# Tuning an antibody against an Emiliania huxleyi RAP domain

The starting design was an antibody Fv, a pair of heavy-chain and light-chain variable domains, set against a RAP domain-containing protein from Emiliania huxleyi. Nothing was assayed: every structure and every effect on binding here is a model's prediction.

Target: MVATIAQPSGLQRSVADALAAVRSGFEEEHLEPRTGYSLDLALPSSRIAVEVDGPSHFLLPGGLGVRRPNGPTLLKRCLLAAAGWRVISVPFYEWDGFATAKERQTYLQGLLG

Starting design: VH: QVQLVQSGAEVKKPGSSVKVSCKASGGTFNYFQYSWVRQAPGQGLEWMGSINIRRGTRNYAQKFQGRVTITADESTSTAYMELSSLRSEDTAVYYCARLSMEEDPHWGQGTLVTVSS VL: DIQMTQSPSSVSASVGDRVTITCRASQGIGNLFNWYQQKPGKAPKLLIYATSNLESGVPSRFSGSGSGTDFTLTISSLQPEDFATYYCQQALDYITFGQGTKVEIK

Structure prediction before any mutation:
């Protein structure tokens, strides 16, 4: 397989755009040196990682209720936390429902605390 | 395919209330938020408010604050809009819509509400 | 609330003409701006989102441009099926629509 340059998903792009309106300084696709993971959106100065979790990060899609992250997603979060990162998940099933930028920005501000 | 099917036309007297329903099918009801948009005869579109089902949050346009109530019933996949203290200028077609920044919007067929003295 | 003011209120044009509709927001809204088309008796249909992106299935004769407070919808060669009323809509804070522009085919 020819190695391809990673392309951020449309979901990740929309989160990055909204995040830029809330907090400056986030880097996209930050390679974390201790764990080897690529962080979707990272603020290294504050050690905040914002992980944009599409459908592939969750166990079988369901109807109503809380979706559970799959094993690889949980492991990534655990290892990043152990490396000192504050890991924030933005799941697709919450993100896709917003109709205005202000709703998205308010949501992100709440997650960032 | 997401479909939004609204309740039928209504004729109301001034001072009364109306409650319009919007049943969603062909998709996941609680995944999105639903807006209500009205259009008086020969006039433009006017957003009234919305409900985000999963988060339970409601937003209302300032003009309708205090007169509109938007609710949902997840067990029947149905959103509702109730408008109180009706006046003749509330005569309009009322649409429910699934508006989104990322996905194609979906609109109901509209419900004509006529307020006549 | 963010007010959206469209211009003109109506335009009468021939098939093949270039039609331009403008919309002004009462405050800056970045690119958080959409155009809708509505034909008589039908619900509105999204044409353009985020200022300049054509919705799937929308003919390439439609285009959008602008930024900040001033936005433009252009129909490069008007077709008979483009008879409709066009609405702008902001998606920054709450949702507001412009008052509409009726396009009539001569």
């Amino acid at each position: 397989m020819v190695a391809t340059i990673a392309q951020p998903s449309g979901l990740q792009r929309s989160v990055a755009d909204a995040l830029a309106a809330v907090r400056s300084g986030f880097e996209e696709e930050h390679l974390e040196p201790r764990t080897g993971y690529s962080l979707d959106l990272a603020l290294p100065s504050s050690r905040i990682a914002v992980e944009v979790d599409g459908p592939s990060h969750f166990l079988l899609p369901g109807g109503l209720g809380v979706r559970r992250p799959n094993g690889p997603t949980l492991l990534k979060r655990c290892l990043l936390a152990a490396a000192g990162w504050r890991v924030i998940s933005v799941p697709f099933y919450e993100w896709d429902g917003f109709a205005t930028a202000k709703e998205r920005q308010t949501y992100l501000q709440g997650l960032l605390g | 395919q997401v479909q939004l099917v609204q309740s039928g036309a209504e004729v109301k007297k001034p001072g009364s209330s109306v409650k319009v329903s919007c049943k969603a099918s062909g998709g996941t009801f609680n995944y999105f938020q639903y807006s209500w948009v009205r259009q008086a005869p020969g006039q433009g579109l006017e957003w009234m408010g919305s409900i985000n089902i999963r988060r339970g949050t409601r937003n209302y346009a300032q003009k309708f604050q205090g007169r509109v109530t938007i609710t949902a019933d997840e067990s029947t996949s149905t959103a509702y809009m109730e408008l109180s203290s009706l006046r003749s200028e509330d005569t309009a077609v009322y649409y429910c819509a699934r508006l989104s920044m990322e996905e194609d919007p979906h609109w109901g067929q509209g419900t004509l509400v006529t307020v006549s003295s | 609330d963010i007010q959206m003011t469209q211009s003109p209120s109506s335009v009468s044009a021939s098939v093949g003409d270039r039609v331009t509709i403008t919309c002004r927001a009462s405050q800056g809204i970045g690119n958080l701006f959409n155009w809708y088309q509505q034909k008589p008796g039908k619900a509105p249909k999204l044409l353009i989102y985020a200022t300049s992106n054509l919705e799937s299935g929308v003919p390439s004769r439609f285009s959008g441009s602008g930024s900040g407070t001033d936005f433009t919808l252009t129909i490069s060669s008007l077709q008979p099926e483009d008879f409709a009323t066009y609405y702008c809509q902001q998606a920054l804070d709450y949702i507001t629509f412009g008052q509409g522009t009726k396009v009539e085919i001569k």

Residues are numbered sequentially along each chain, rather than by an antibody scheme. The Fv sat over the target's F98–A99–T100 loop and its flanking helices. Heavy-chain M101 lay along the target's A99, T100, A101 and R104, while heavy-chain E102 formed a salt bridge with that arginine. Light-chain A91 and L92 made backbone hydrogen bonds with the target's A101 and K102.

## Round 1: heavy-chain R55→F

Heavy-chain R55, in CDR-H2, rested against the target's F98 and Y107. Compared with the starting design, R55→F was predicted to bind more strongly, and it became the best design so far.

Phenylalanine kept both partners, and its ring probably suited this aromatic patch better than a charged side chain. The gain came despite lost contacts at heavy-chain R54, S100 and M101.

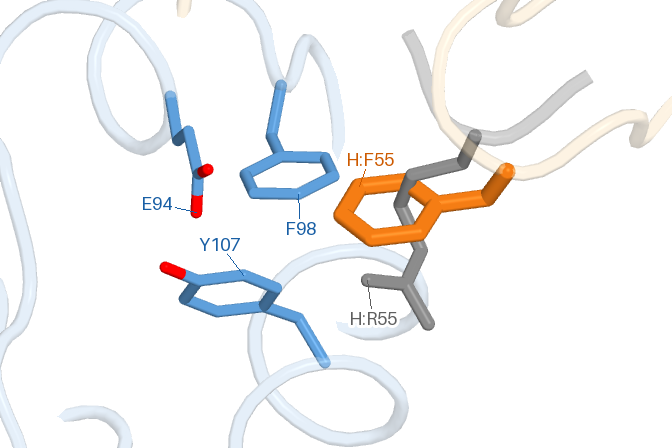
Heavy-chain R55→F near the target's E94, F98 and Y107 (blue), with the old side chain (gray) overlaid on the pose of the new one (orange). In every panel, a dashed line is a polar contact in that particular model; only those that persist from model to model count as bonds in the text.

## Round 2: heavy-chain S100→K

Heavy-chain S100, in CDR-H3, now had no steady contact with the target. The S100→K variant performed better in the prediction than the best design so far, and was carried forward.

Lysine only grazed the target's D96, F98 and A99. A positive charge near D96 may have helped, especially with acidic heavy-chain residues close by.

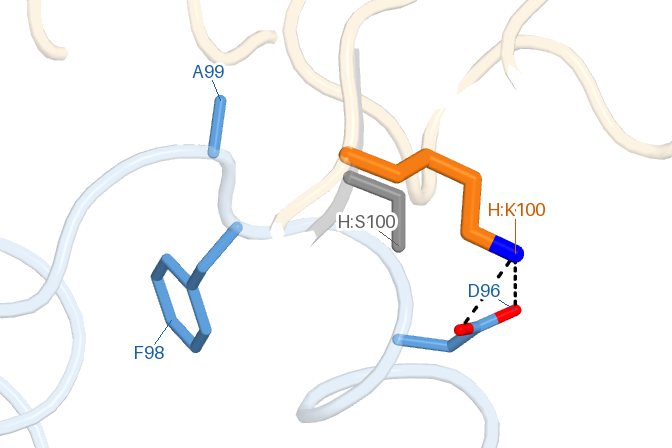
Heavy-chain S100→K beside the target's D96, F98 and A99.

## Round 3: light-chain I95→L

Light-chain I95, in CDR-L3, leaned on the target's T100. The model made I95→L a probable impairment, and a large one, so isoleucine stayed.

Leucine made no lasting target contact. The two residues are isomers, which suggests that isoleucine's branch close to the backbone mattered for the fit.

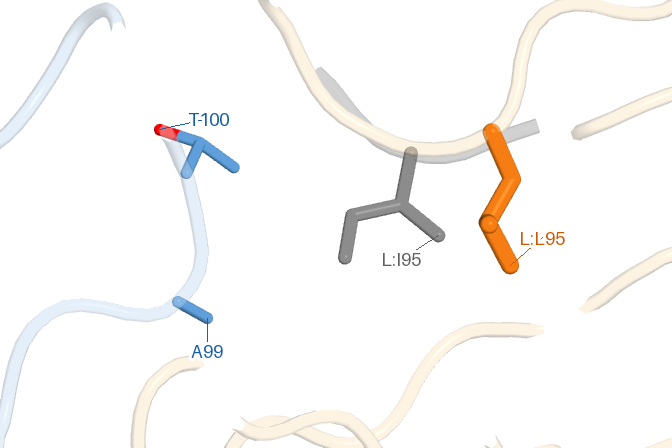
Light-chain I95→L with the target's A99 and T100.

## Round 4: heavy-chain F32→N

Heavy-chain F32, in CDR-H1, lay against the target's D96 and G97. The computed verdict on F32→N was neutral for binding, and it was not adopted.

Asparagine just brushed the target's G97. Heavy-chain R98 gained a salt bridge to the target's D96, while heavy-chain F55 lost a contact with the target's E94. The ring at position 32 seemed dispensable.

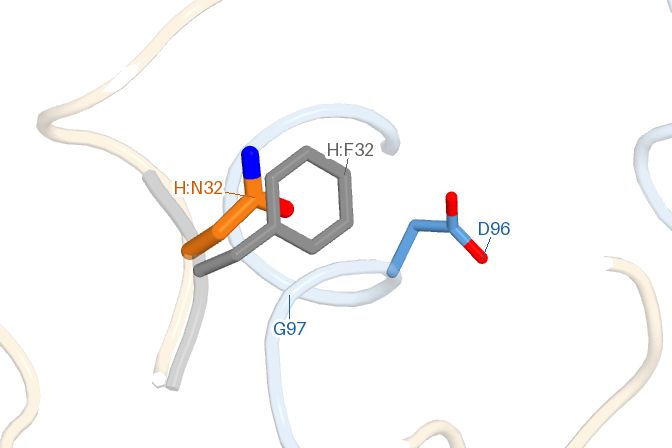
Heavy-chain F32→N beside the target's D96 and G97.

## Round 5: heavy-chain F55→I and light-chain L92→I

Heavy-chain F55 touched the target's E94, F98 and Y107, and light-chain L92 made backbone hydrogen bonds with the target's A101 and K102. Next to the best design so far, the pair gave weaker predicted binding and was dropped.

Light-chain I92 kept those bonds. Heavy-chain I55 met the target's F98, E103, T106 and Y107, and light-chain L32 lost the target's A101. Giving up aromatic packing may have hurt, but neither substitution was tried alone.

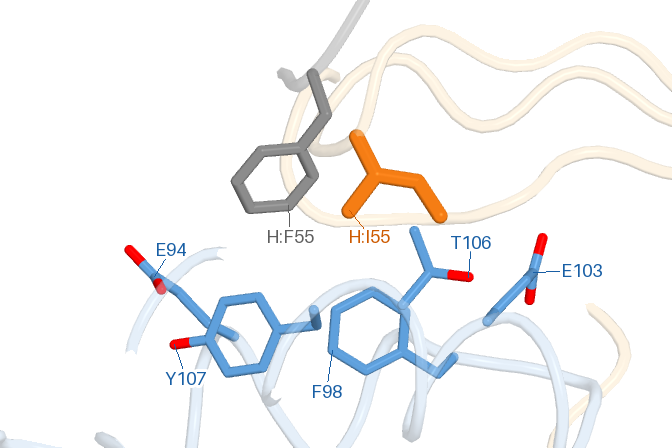
Heavy-chain F55→I among the target's E94, F98, E103, T106 and Y107.

## Round 6: heavy-chain M101→Y and E102→K

Heavy-chain M101 spanned the target's A99 through A101 and R104. Heavy-chain E102 paired with that arginine but also sat near the target's like-charged D96. This variant was predicted to perform far worse than the best design so far, and was discarded.

The model found no reliable pose, leaving the new contacts unknown. A rigid ring might not fit where methionine did, and lysine would be expected to repel the target's R104.

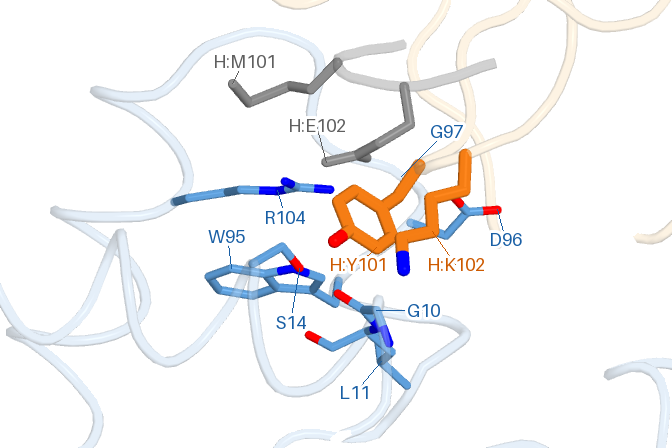
Heavy-chain M101→Y and E102→K laid onto the earlier pose, near target residues including D96, G97 and R104.

## Round 7: heavy-chain F32→R and R54→I

Heavy-chain F32 contacted the target's D96 and G97, while heavy-chain R54 formed a salt bridge with the target's E94. Together, the substitutions were a probable large setback in the model, and neither was kept.

The antibody shifted, and neither new residue held on to the target. Losing the salt bridge is a plausible cause, though the added arginine could also have contributed.

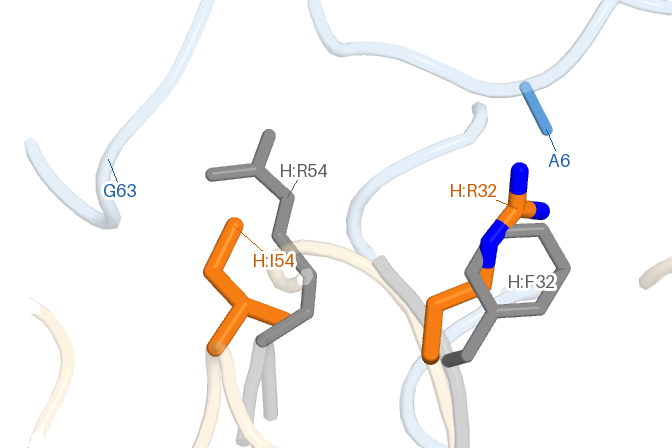
Heavy-chain R54→I and F32→R with the target's A6 and G63, the old binder overlaid on the new pose.

## Round 8: heavy-chain Q33→N and light-chain A91→T

Heavy-chain Q33 touched the target's A99 and hydrogen-bonded to its E103 and, backbone to backbone, its G97. Light-chain A91 made a backbone bond with the target's A101. The pair was judged neutral for predicted binding and left behind.

Both new residues preserved these interactions. A shorter amide could apparently still reach the target's E103, and backbone bonds can survive a change of side chain.

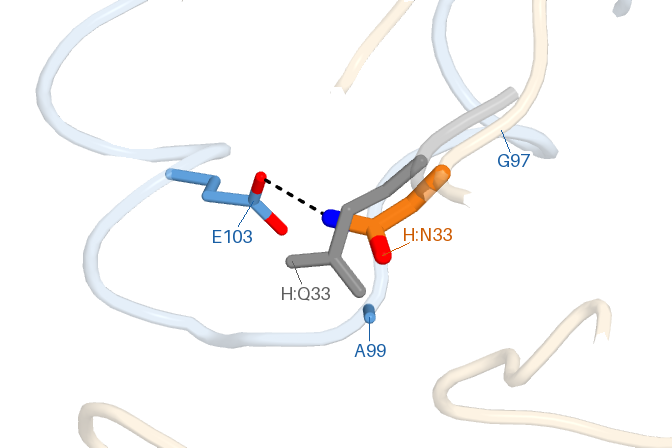
Heavy-chain Q33→N with the target's G97, A99 and E103.

## Round 9: light-chain L92→P

Light-chain L92 bonded through its backbone to the target's A101 and K102. Predicted binding with L92→P was far weaker than for the best design so far, so leucine remained.

No trustworthy pose emerged. Proline lacks a backbone NH and restricts the loop's shape, so it may have disrupted the bonds that isoleucine had preserved.

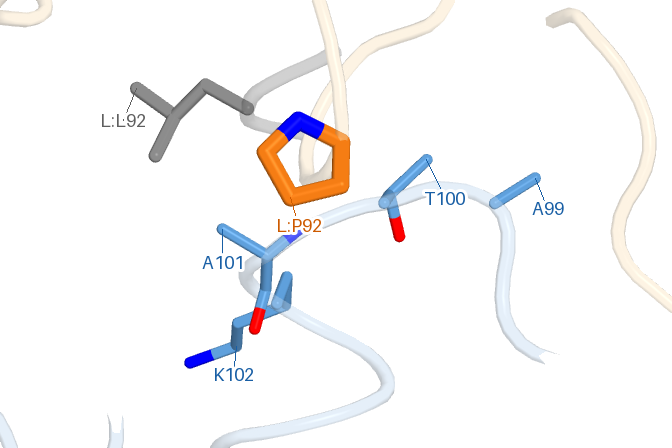
Light-chain L92→P laid onto the earlier pose, beside the target's A99 through K102.

## Round 10: heavy-chain F55→W and E102→D

Heavy-chain F55 sat against the target's E94, F98 and Y107, and heavy-chain E102 bridged to the target's R104. The variant performed worse in the model than the best design so far, and was set aside.

Tryptophan retained the target's F98 and Y107 but not E94. Aspartate lost the salt bridge yet stayed near the target's D96, perhaps keeping the repulsion without the reward. The two effects could not be separated.

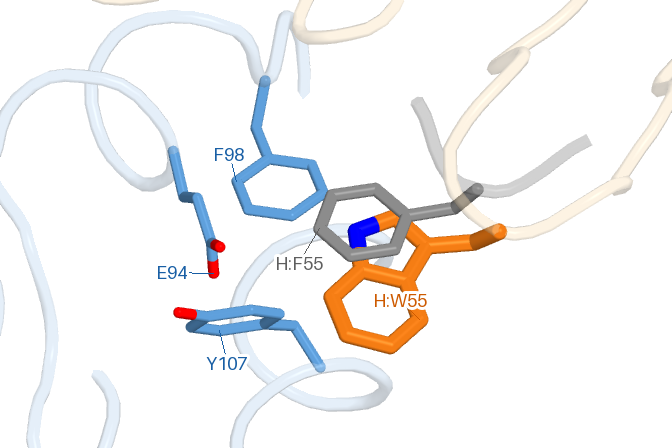
Heavy-chain F55→W near the target's E94, F98 and Y107.

## Round 11: heavy-chain F32→M

Heavy-chain F32 still rested on the target's D96 and G97. By the prediction, F32→M was probably a wash, and phenylalanine stayed.

Like asparagine, methionine only skimmed the target's G97, again suggesting that this packing contributed little.

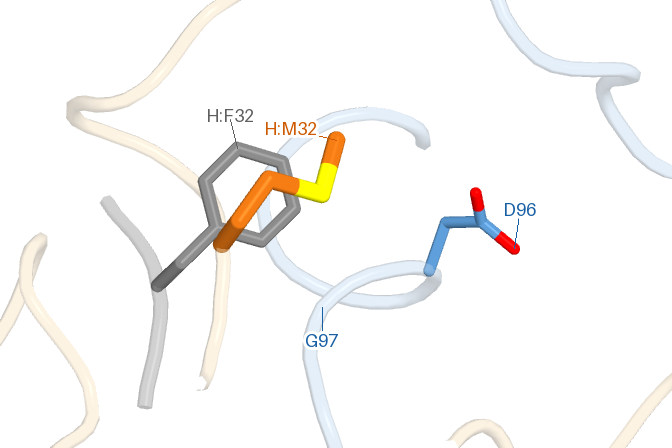
Heavy-chain F32→M beside the target's D96 and G97.

## Round 12: heavy-chain Q33→Y

Heavy-chain Q33 touched the target's A99 and hydrogen-bonded with its G97 and E103. The computed verdict on Q33→Y was destabilizing for binding, and it was dropped.

Tyrosine pressed against the target's G97, F98 and E103 but made neither hydrogen bond. Its bulk probably prevented the close approach available to smaller polar residues.

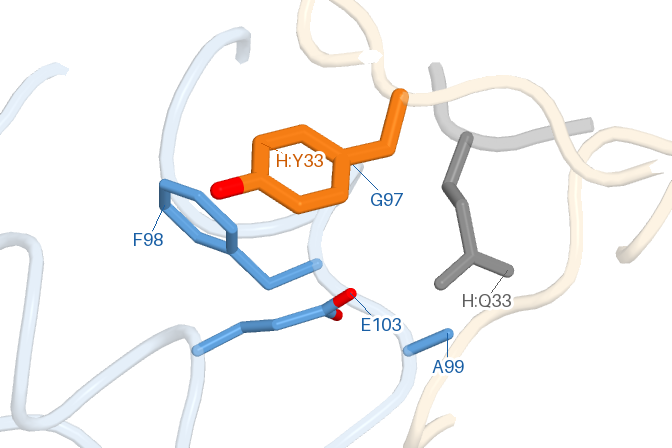
Heavy-chain Q33→Y among the target's G97, F98, A99 and E103.

## Round 13: heavy-chain G27→F and F32→H

Heavy-chain G27 grazed the target's L64, and heavy-chain F32 met the target's D96 and G97. Predicted binding for the pair was about equivalent to the best design so far, which stayed in place.

The new F27 found no steady partner. Histidine kept the target's G97, and heavy-chain K100 settled against the target's D96. Both substituted positions appeared forgiving.

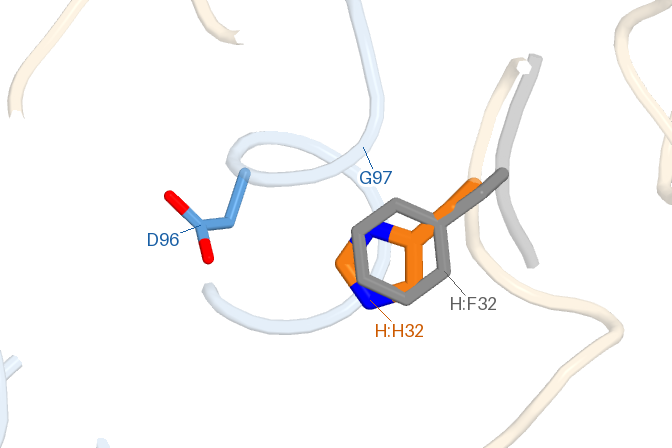
Heavy-chain F32→H beside the target's D96 and G97.

## Round 14: heavy-chain Y31→P

Heavy-chain Y31 lay against the target's R67 and Y93. The Y31→P variant was predicted to perform on par with the best design so far, and was not kept.

Proline had no stable target contact, so the tyrosine's packing was probably worth little.

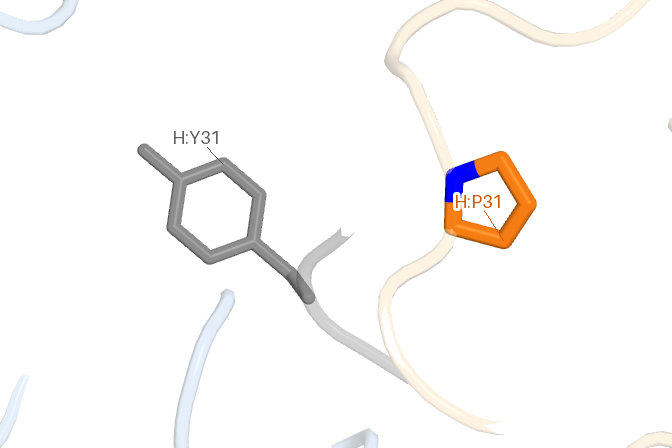
Heavy-chain Y31→P, with the old binder overlaid on the new pose and no target residue close enough to draw.

## Round 15: heavy-chain T28→Y and M101→K

Heavy-chain T28 hydrogen-bonded to the backbone of the target's G63, and heavy-chain M101 covered the target's A99 through A101 and R104. The model pointed to a probable severe impairment, and the pair was discarded.

Tyrosine touched the target's A6, lysine made no steady contact, and heavy-chain F55 lost the target's E94 and F98. Lysine may suit this largely nonpolar spot beside an arginine poorly, although its effect was not isolated.

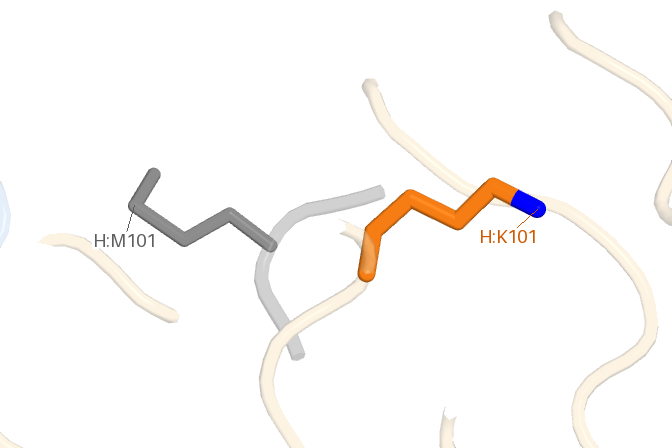
Heavy-chain M101→K, with the old binder overlaid on the new pose and no target residue within drawing range.

## Round 16: heavy-chain L99→S

Heavy-chain L99, in CDR-H3, made only glancing contact with the target's F98 and A99. L99→S was computed to be strongly destabilizing for binding, so leucine stayed.

The model could not place the variant with confidence. Such light contacts hardly explain the loss; leucine may instead support the shape of CDR-H3.

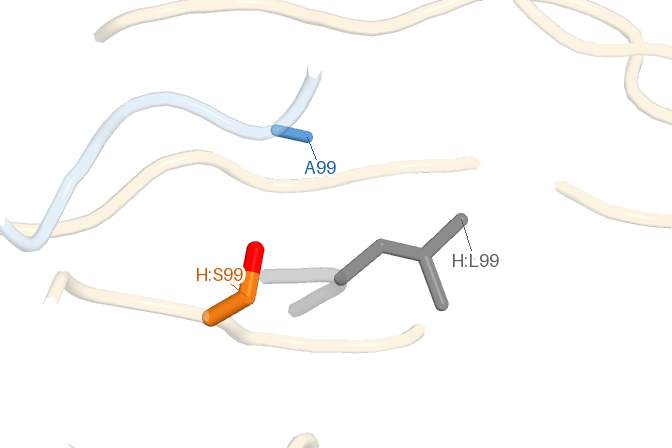
Heavy-chain L99→S laid onto the earlier pose, near the target's A99.

## Round 17: heavy-chain Q33→T and light-chain L32→H

Heavy-chain Q33 engaged the target's G97, A99 and E103, while light-chain L32 rested on the target's A101. Predicted binding was stronger with this pair, which became the best design so far.

Threonine kept both hydrogen bonds and the contact with the target's A99, and added packing against its E103. Histidine stayed on the target's A101. A compact polar residue at heavy-chain 33 may fit more snugly, but either substitution could account for the gain.

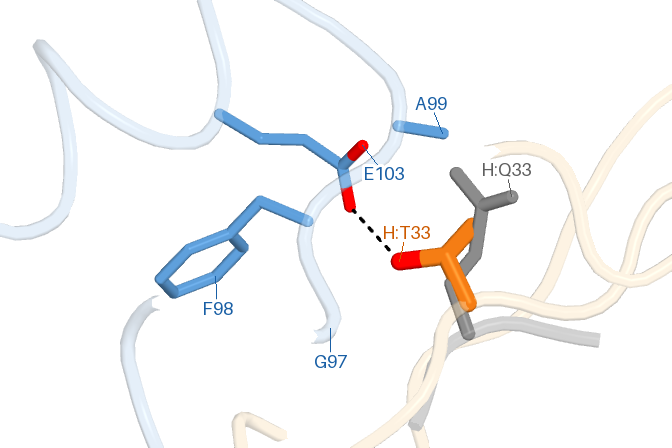
Heavy-chain Q33→T among the target's G97, F98, A99 and E103.

## Round 18: heavy-chain L99→Y

Heavy-chain L99 lightly touched the target's G97, F98 and A99. The L99→Y variant was predicted to perform far worse than the best design so far, and was dropped.

Tyrosine packed against the target's A99, and light-chain D93 even gained a salt bridge to the target's K102, so the contacts do not explain the result. With serine also faring badly, this position probably needs something of leucine's size and shape.

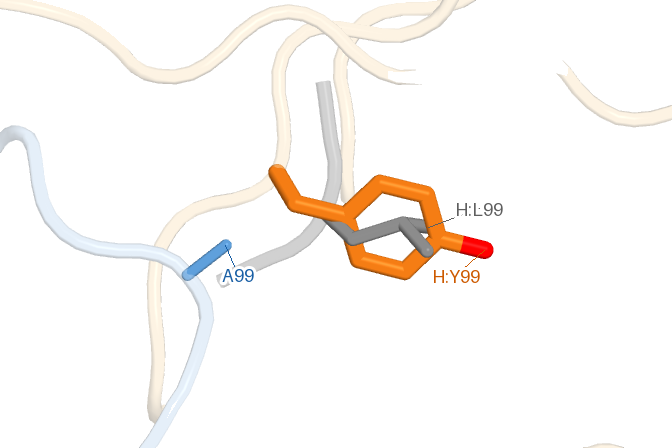
Heavy-chain L99→Y beside the target's A99.

## The final design

The best design overall came from round 17 and carried heavy-chain Q33→T, R55→F and S100→K, plus light-chain L32→H. Its predicted binding was far better than the starting design's. The interface was modelled with confidence, and heavy-chain K100 now formed a salt bridge with the target's D96.

Final design: VH: QVQLVQSGAEVKKPGSSVKVSCKASGGTFNYFTYSWVRQAPGQGLEWMGSINIRFGTRNYAQKFQGRVTITADESTSTAYMELSSLRSEDTAVYYCARLKMEEDPHWGQGTLVTVSS VL: DIQMTQSPSSVSASVGDRVTITCRASQGIGNHFNWYQQKPGKAPKLLIYATSNLESGVPSRFSGSGSGTDFTLTISSLQPEDFATYYCQQALDYITFGQGTKVEIK

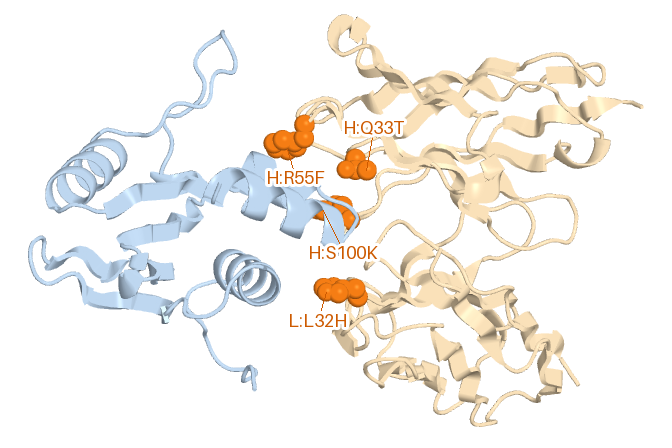
The final complex, with the target pale blue, the binder pale orange and the side chains that differ from the start as orange spheres.

## What this target wants

The predictions favor a close fit along the target's G97 to K102, with backbone hydrogen bonds from heavy-chain 33 and 101 and light-chain 91 and 92. They favor a small polar side chain at heavy-chain 33, phenylalanine at heavy-chain 55 against the target's F98 and Y107, and isoleucine at light-chain 95 against the target's T100. Heavy-chain L99 looks important despite touching little, and so does heavy-chain M101, though it was only changed in pairs.

Around that core, they favor complementary charges: heavy-chain K100 for the target's D96 and, on evidence from paired substitutions, heavy-chain R54 for its E94 and heavy-chain E102 for its R104. Heavy-chain 27, 31 and 32 offer room to vary. The predictions argue against tyrosine at heavy-chain 33, serine or tyrosine at heavy-chain 99, proline at light-chain 92, and even the conservative move to leucine at light-chain 95.